The target is a bacterial HMA domain-containing protein: MQKNIYNLNNLTCEACIKLSKIKLSKIPGVHKVEIDSDGKTEVYAERIVPKEEVQEALSDTDYQVK

The starting nanobody, numbered sequentially along its chain, is: QVQLVESGGRLVQTGGSLRLSCAASGDGFSRYLMGWFRQAPGKEREFVAAISRRGDTTYYADSVAGRFTISRDNAKNTVALQMNSLKPEDTAIYYCAAMRLSPSGDGESYWGQGTQVTVSS

Folding the sequences together gives this model.
């Protein structure tokens, strides 16, 4: 199980955080997603998840992954 | 922004079906991802379903996948939740939410007042 860490800056919206977890959990091979109040995002997966796949999972938003 | 009013919550039997509706007023409905959340007594509000701005992508909690269907009508500014095969554990206040995630990561959300769904055993 690989831990992948990203920053999703300045998430201040409870609903947005919960929805983002769901969207990232749909990435193939992802088993668990944790997002803290600072936007630190831990993705636990069977593989390394490139930043580009994280961005694609959020592509129906205006959000930009750092 | 956006004001949201849910409707359709009522008492139904186990195995029954129910359709919730959420009417939006205000500007920019099509800019928001729409979702349904629910809160049972003594529990945190949990995610139920969400739908993309254009309506082409849907998301469901594992507990409702295959039983619930979210849809939206951007011409009428409405969101619906079709709930089939209802179970007592689906009993909760259901909330409609509008969500926007900006390029900076700042999010905004708006919530309705909630509508009570009660599923009798």
């Amino acid at each position: 199980m690989q831990k992948n860490i990203y920053n999703l800056n300045n998430l201040t919206c409870e609903a947005c955080i919960k929805l983002s977890k769901i969207k990232l959990s749909k990435i193939p091979g992802v088993h668990k997603v944790e997002i803290d109040s600072d936007g630190k995002t831990e993705v636990y997966a069977e593989r390394i998840v490139p930043k580009e796949e994280v961005q694609e999972a959020l592509s129906d938003t205006d959000y930009q992954v750092k | 922004q956006v004001q949201l009013v849910e409707s359709g919550g009522r008492l139904v039997q186990t195995g029954g079906s129910l359709r919730l509706s959420c009417a939006a007023s205000g500007d920019g409905f099509s800019r928001y991802l729409m979702g349904w959340f629910r809160q049972a007594p003594g529990k945190e509000r949990e995610f139920v379903a969400a739908i993309s701005r254009r309506g082409d992508t849907t998301y469901y909690a594992d507990s409702v996948a295959g039983r619930f269907t979210i849809s939206r009508d951007n011409a009428k500014n409405t969101v619906a939740l079709q709930m089939n095969s209802l179970k007592p554990e689906d009993t909760a206040i259901y909330y409609c939410a509008a969500m926007r995630l900006s390029p900076s990561g700042d999010g905004e959300s708006y919530w309705g007042q909630g509508t009570q769904v009660t599923v009798s055993s």

Everything said here about structure and binding is computed rather than measured.

The binder with Arg53→Leu in CDR2 and Leu101→Asp and Asp106→Lys in CDR3 should bind less avidly than the starting design. No reliable complex emerges. Originally, Arg53 forms a salt bridge with target Asp62, Leu101 packs against target Cys16, Thr61 and Tyr63, and Asp106 only grazes target Asn10. Losing the bridge or burying a carboxylate could each be costly.

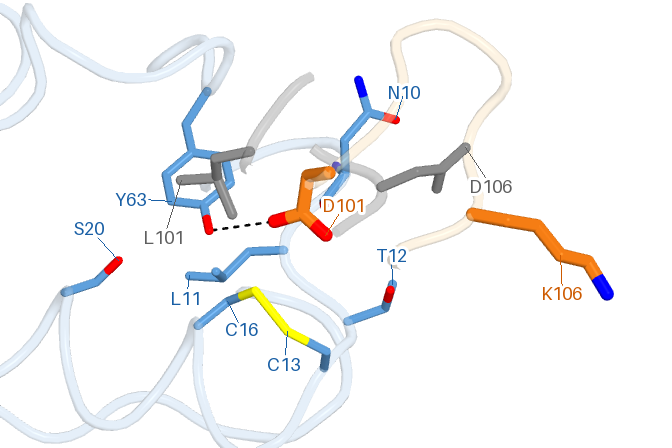
Leu101→Asp and Asp106→Lys near target Asn10, Cys16 and Tyr63, with old side chains gray, new ones orange and target residues blue. Only one of the repeated predictions is pictured each time, with dashes for its possible hydrogen bonds; the discussion ignores those that don't recur across predictions.

The predicted interaction suffers with Ala50→Trp in CDR2 and Leu101→Ser, again without a dependable pose. Ala50 lies against target Leu19, where an indole may not fit, while serine would give up most of Leu101's nonpolar surface.

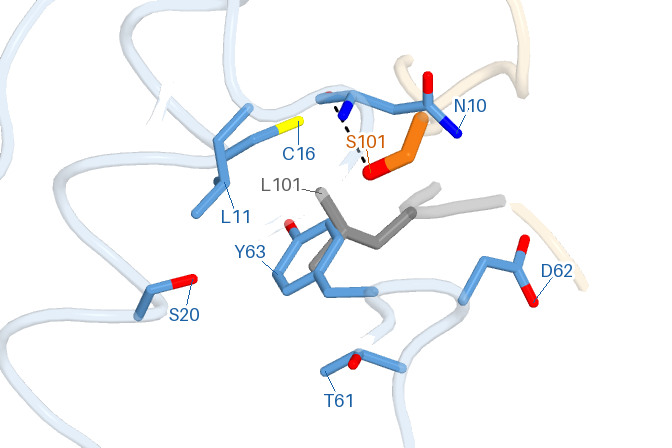
Leu101→Ser beside target Cys16, Thr61 and Tyr63.

Ser109→Asp in CDR3 shifts predicted binding favorably, and this variant becomes the running best. Serine only brushes target Cys13 and Ala15; aspartate packs against both and hydrogen-bonds to the backbone of target Glu14 and Ala15. These residues begin a helix, whose exposed amides plausibly welcome a carboxylate. Binder Arg45, Pro103 and Trp111 also gain contacts.

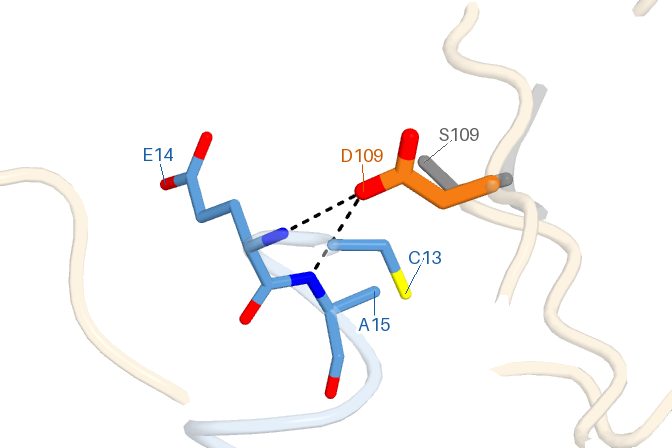
Ser109→Asp beside target Cys13, Glu14 and Ala15.

Given Ser102→Ile, Ser104→Ala and Asp109→Gly, all in CDR3, the variant is expected to fall short of the running best. Position 102 stays peripheral, position 104 loses its backbone hydrogen bond to target Asn10, and glycine drops the bonds to the start of the helix. That last loss is a likely contributor, though it is not isolated here.

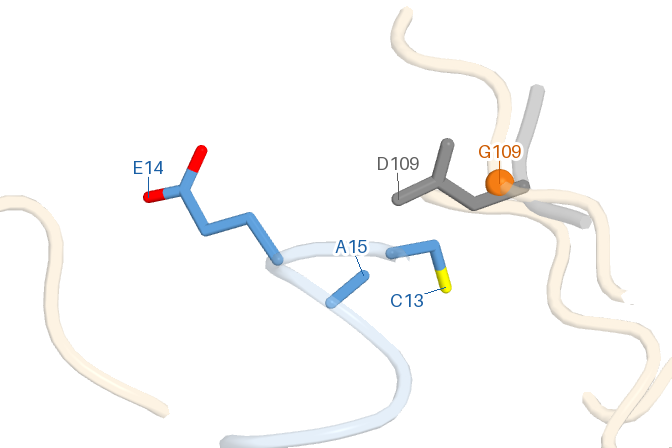
Asp109→Gly beside target Cys13, Glu14 and Ala15.

Relative to the running best, Leu33→Phe in CDR1 with Pro103→Tyr in CDR3 makes the modelled interaction weaker. Position 33 moves from target Thr61 to Leu19 and Asp60. Position 103 trades a backbone bond with target Gln64 for one with Asn10. Meanwhile binder Arg53 loses its salt bridge and binder Tyr59 its bond to target Asp60, which may outweigh the new contacts.

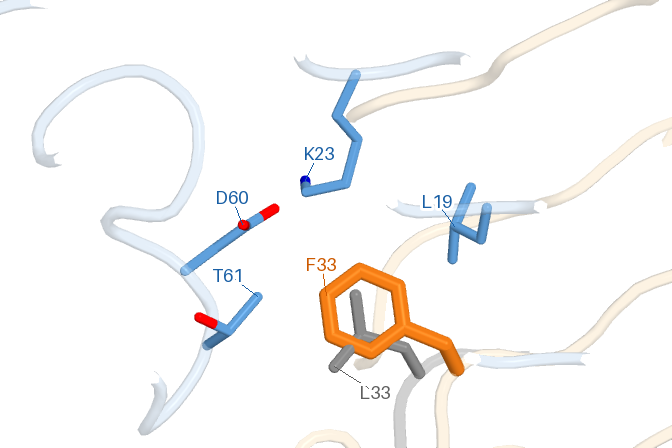
Leu33→Phe among target Leu19, Lys23, Asp60 and Thr61.

In the Arg53→Asn variant, the binder's predicted hold is weaker. Arginine reaches both the backbone of target Asp60 and the carboxylate of target Asp62, whereas the shorter, neutral asparagine makes no lasting contact. This acidic loop appears to want a long, positive side chain.

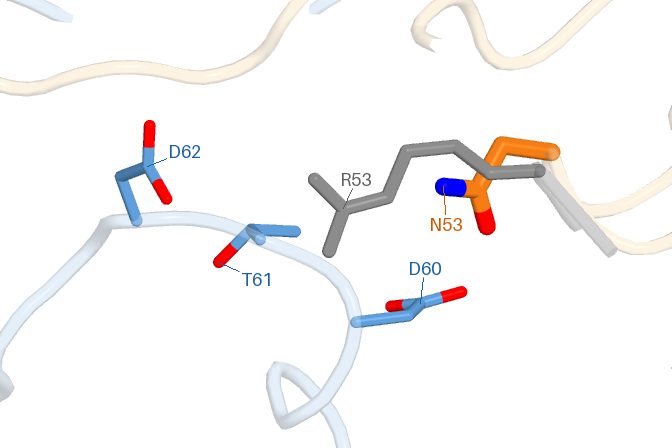
Arg53→Asn near target Asp60, Thr61 and Asp62.

The binder with Tyr59→Phe in CDR2 should bind about as avidly as the running best, which is retained. Hydrogen bonds to target Lys23 and Asp60 disappear, as does packing on Ile22, but the ring still rests on Lys23. The hydroxyl seems to add little, perhaps because water serves its partners equally well.

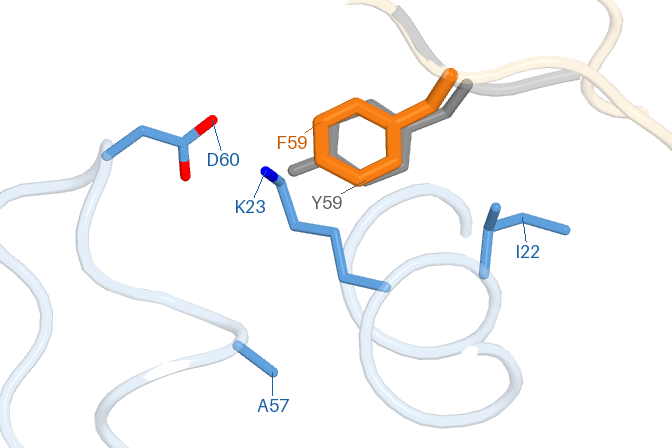
Tyr59→Phe near target Ile22, Lys23 and Asp60.

The predicted interaction suffers badly with Ser52→Thr in CDR2 and Leu101→Arg and Gly105→Asp in CDR3, and the complex can no longer be placed reliably. Ser52 and Gly105 only skim the target, while Leu101 sits against target Leu11, Cys16, Thr61 and Tyr63. A charge in that largely nonpolar site is the natural suspect, although replacing glycine could also distort the loop.

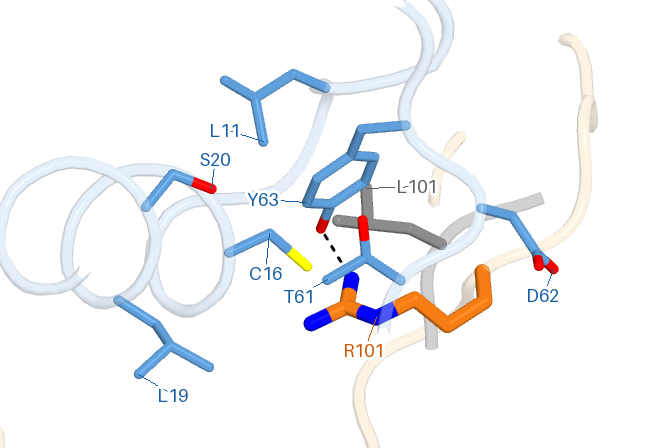
Leu101→Arg among target Leu11, Cys16, Thr61 and Tyr63.

Tyr59→Asn and Pro103→Tyr, placed together in the running best, shift predicted binding favorably, and both are carried forward. Asn59 keeps a hydrogen bond to target Lys23 and packs on Leu19 instead of Ile22. Where proline met target Asp62 and Gln64, Tyr103 spreads over Tyr63, Gln64 and Lys66 and makes a backbone bond to Asn10. The same tyrosine was part of a losing pair earlier, so its company evidently matters, and neither mutation can claim the gain alone.

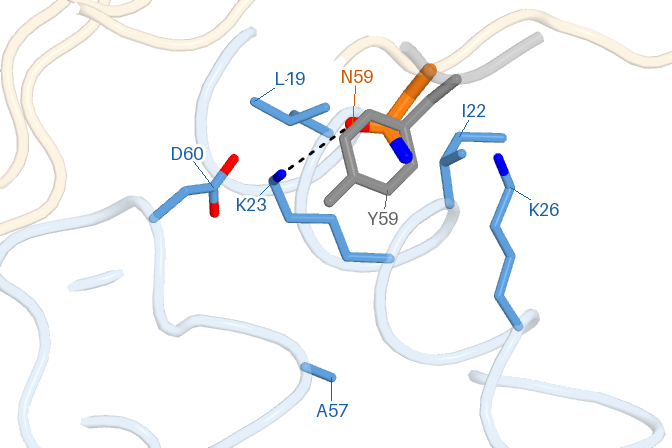
Tyr59→Asn near target Leu19, Ile22, Lys23 and Asp60.

Given Asp109→Asn, the variant is expected to fall far short of the running best, and it has no trustworthy pose. The amide is nearly the same size as the carboxylate that bonds to the backbone of target Glu14 and Ala15. This suggests the helix end needs the negative charge or the stronger hydrogen-bond acceptor.

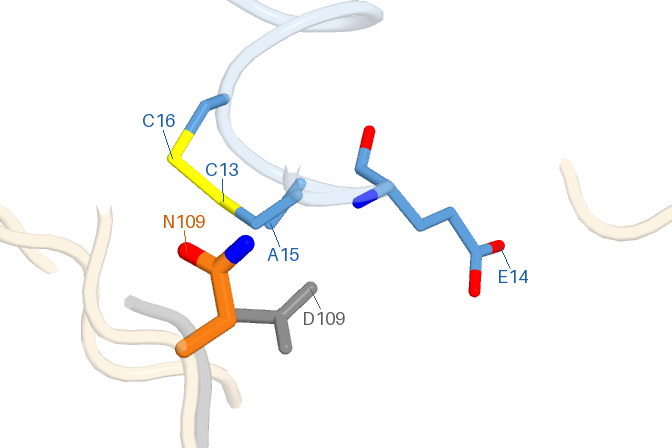
Asp109→Asn, laid onto the earlier design's pose, beside target Cys13, Glu14 and Ala15.

Relative to the running best, Leu33→Gly, Thr57→Ile in CDR2 and Leu101→Asn make the modelled interaction much weaker. No convincing complex forms. Thr57 only grazes target Asp60, but both leucines pack on target Thr61, so removing them together probably strips that patch of its nonpolar cover.

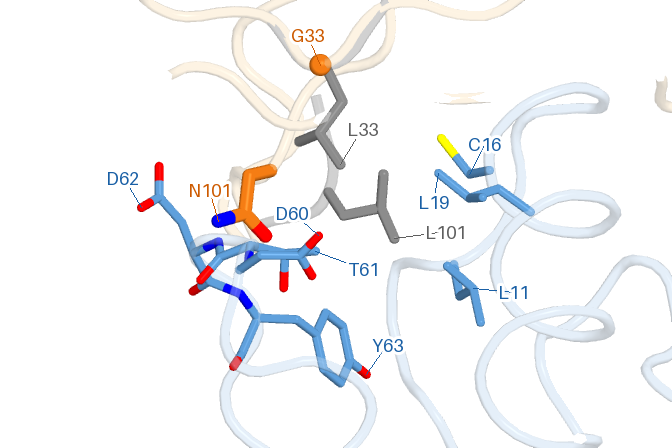
Leu101→Asn and Leu33→Gly, laid onto the earlier design's pose, near target Cys16, Leu19 and Thr61.

In the Glu108→Arg variant, the predicted hold is much weaker and the pose uncertain. This CDR3 glutamate makes only glancing contact with target Cys13 and Cys16, so the contacts do not explain the loss.

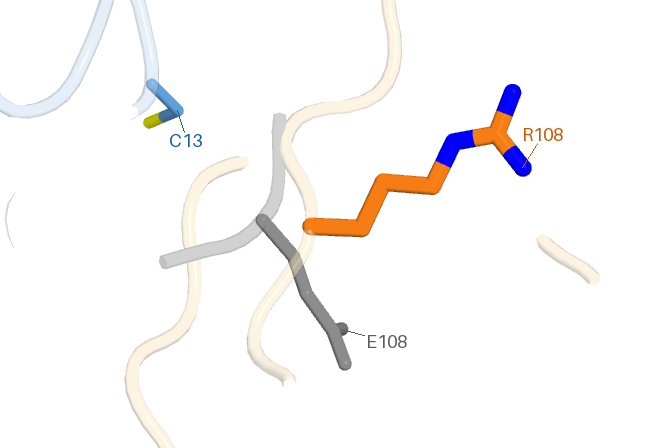
Glu108→Arg, laid onto the earlier design's pose, near target Cys13.

The binder with Leu33→Gln should bind less avidly than the running best. Glutamine packs on target Leu19 and hydrogen-bonds to the backbone of Asp60, but gives up leucine's contact with Thr61. The new polar bond apparently does not repay the lost packing.

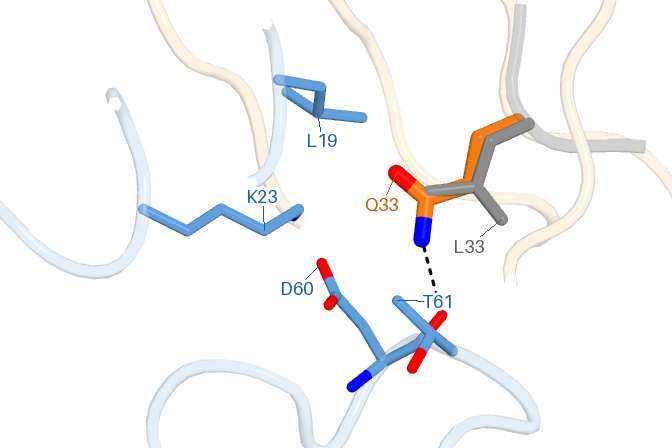
Leu33→Gln among target Leu19, Asp60 and Thr61.

The predicted interaction is essentially unaffected by Tyr103→Trp, so tyrosine stays. Tryptophan keeps the backbone bond to target Asn10 and the packing on Gln64 and Lys66, exchanging Tyr63 for Asn9. This edge of the site seems to accept either ring.

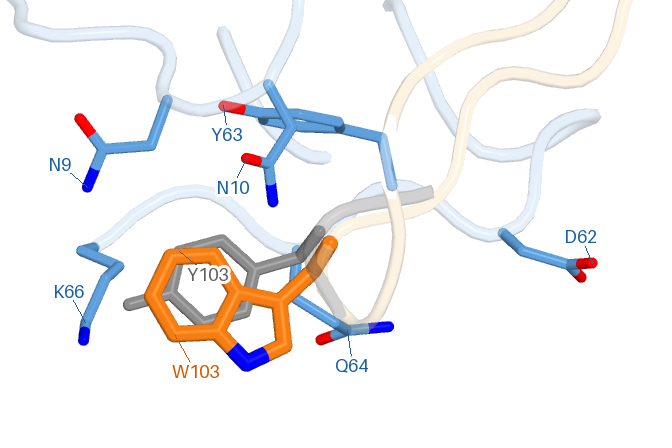
Tyr103→Trp near target Asn9, Asn10, Tyr63, Gln64 and Lys66.

Leu33→Phe and Met34→Phe in CDR1, together with Glu108→Arg, shift predicted binding favorably, and all three enter the running best. Phe33 keeps target Thr61 and adds Asp60, position 34 stays off the target, and Arg108 merely brushes target Cys13. CDR3 also resettles: Met99 gains target Cys16, Leu101 swaps target Leu11 for Tyr63, and Tyr103 gives up target Tyr63 and Lys66 while pairing with the backbone of Asp62. Since Glu108→Arg alone was strongly unfavorable and Leu33→Phe appeared in an earlier loss, the benefit seems to depend on the combination.

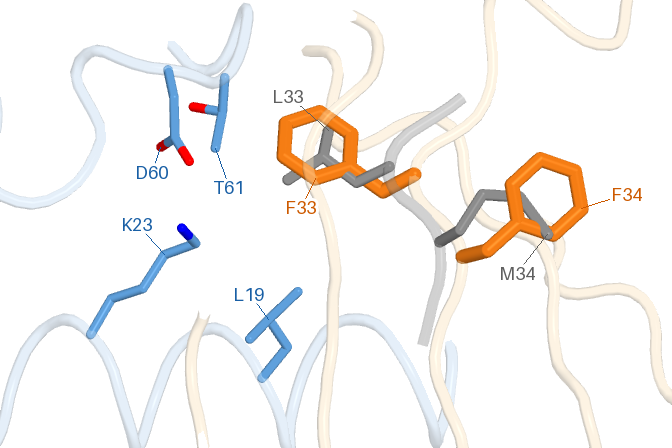
Leu33→Phe and Met34→Phe, shown with target Leu19, Asp60 and Thr61.

Given Arg53→His, Ser102→Val and Gly107→Leu, the variant is expected to fall far short of the running best. It finds no reliable pose. Histidine is short and mostly neutral, a poor substitute in the salt bridge to target Asp62. The two CDR3 positions only skirt the target around Asn10, though added bulk there may disturb the loop.

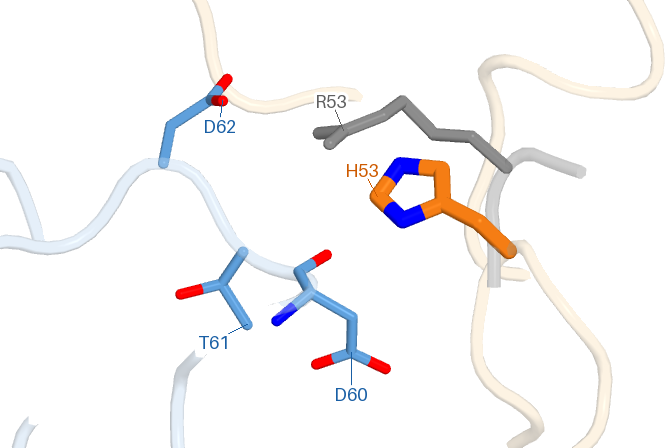
Arg53→His near target Asp60, Thr61 and Asp62.

Relative to the running best, Arg53→Lys, Asn59→Gln and Leu101→His make the modelled interaction much weaker. Lysine keeps the charge yet makes no steady contact, hinting that arginine's guanidinium matters. Gln59 packs on target Leu19 and Lys23 but loses the hydrogen bond. His101 touches target Thr61 and Asp62, giving up Cys16, Tyr63 and the backbone pairing, while binder Tyr103 and Gly105 also lose backbone bonds.

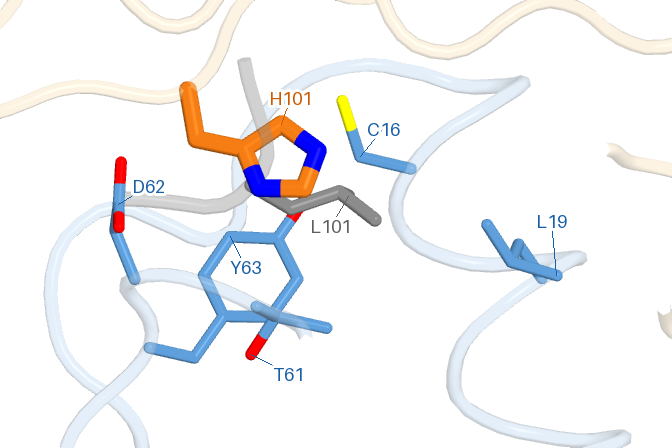
Leu101→His among target Cys16, Thr61, Asp62 and Tyr63.

The best design overall carries Leu33→Phe, Met34→Phe, Tyr59→Asn, Pro103→Tyr, Glu108→Arg and Ser109→Asp. It is predicted to bind far better than the start, with a confidently modelled interface: QVQLVESGGRLVQTGGSLRLSCAASGDGFSRYFFGWFRQAPGKEREFVAAISRRGDTTNYADSVAGRFTISRDNAKNTVALQMNSLKPEDTAIYYCAAMRLSYSGDGRDYWGQGTQVTVSS

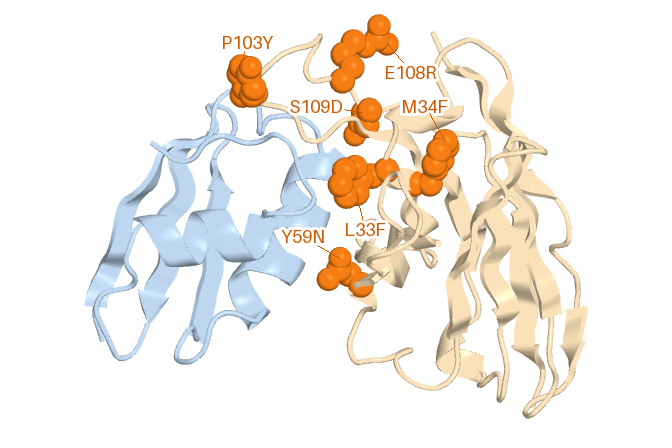
The final complex, with the target pale blue, the binder pale orange and side chains that differ from the start as orange spheres.

The predictions favor a binder that covers the target's helix with nonpolar side chains and secures the flanks with charged ones. Binder Phe37, Phe47, Ala50, Met99 and Trp111 provide the cover around target Ala15, Leu19 and Ile22, and binder Arg45 pairs with target Glu14. The best-supported requirements are aspartate at binder position 109, against the start of the helix, and arginine at 53, against target Asp60 and Asp62. Leucine is favored at 101, among target Cys16, Thr61 and Tyr63: every polar or charged replacement accompanied a loss, though none was tested alone.

Binder position 33 prefers a hydrophobic residue that reaches target Thr61. Position 103 accepts tyrosine or tryptophan, and 59 is fairly tolerant, with asparagine serving in the best design. The models argue against neutralizing Asp109, replacing Arg53, putting polar groups at 33 or 101, and introducing Arg108 without the accompanying CDR1 mutations.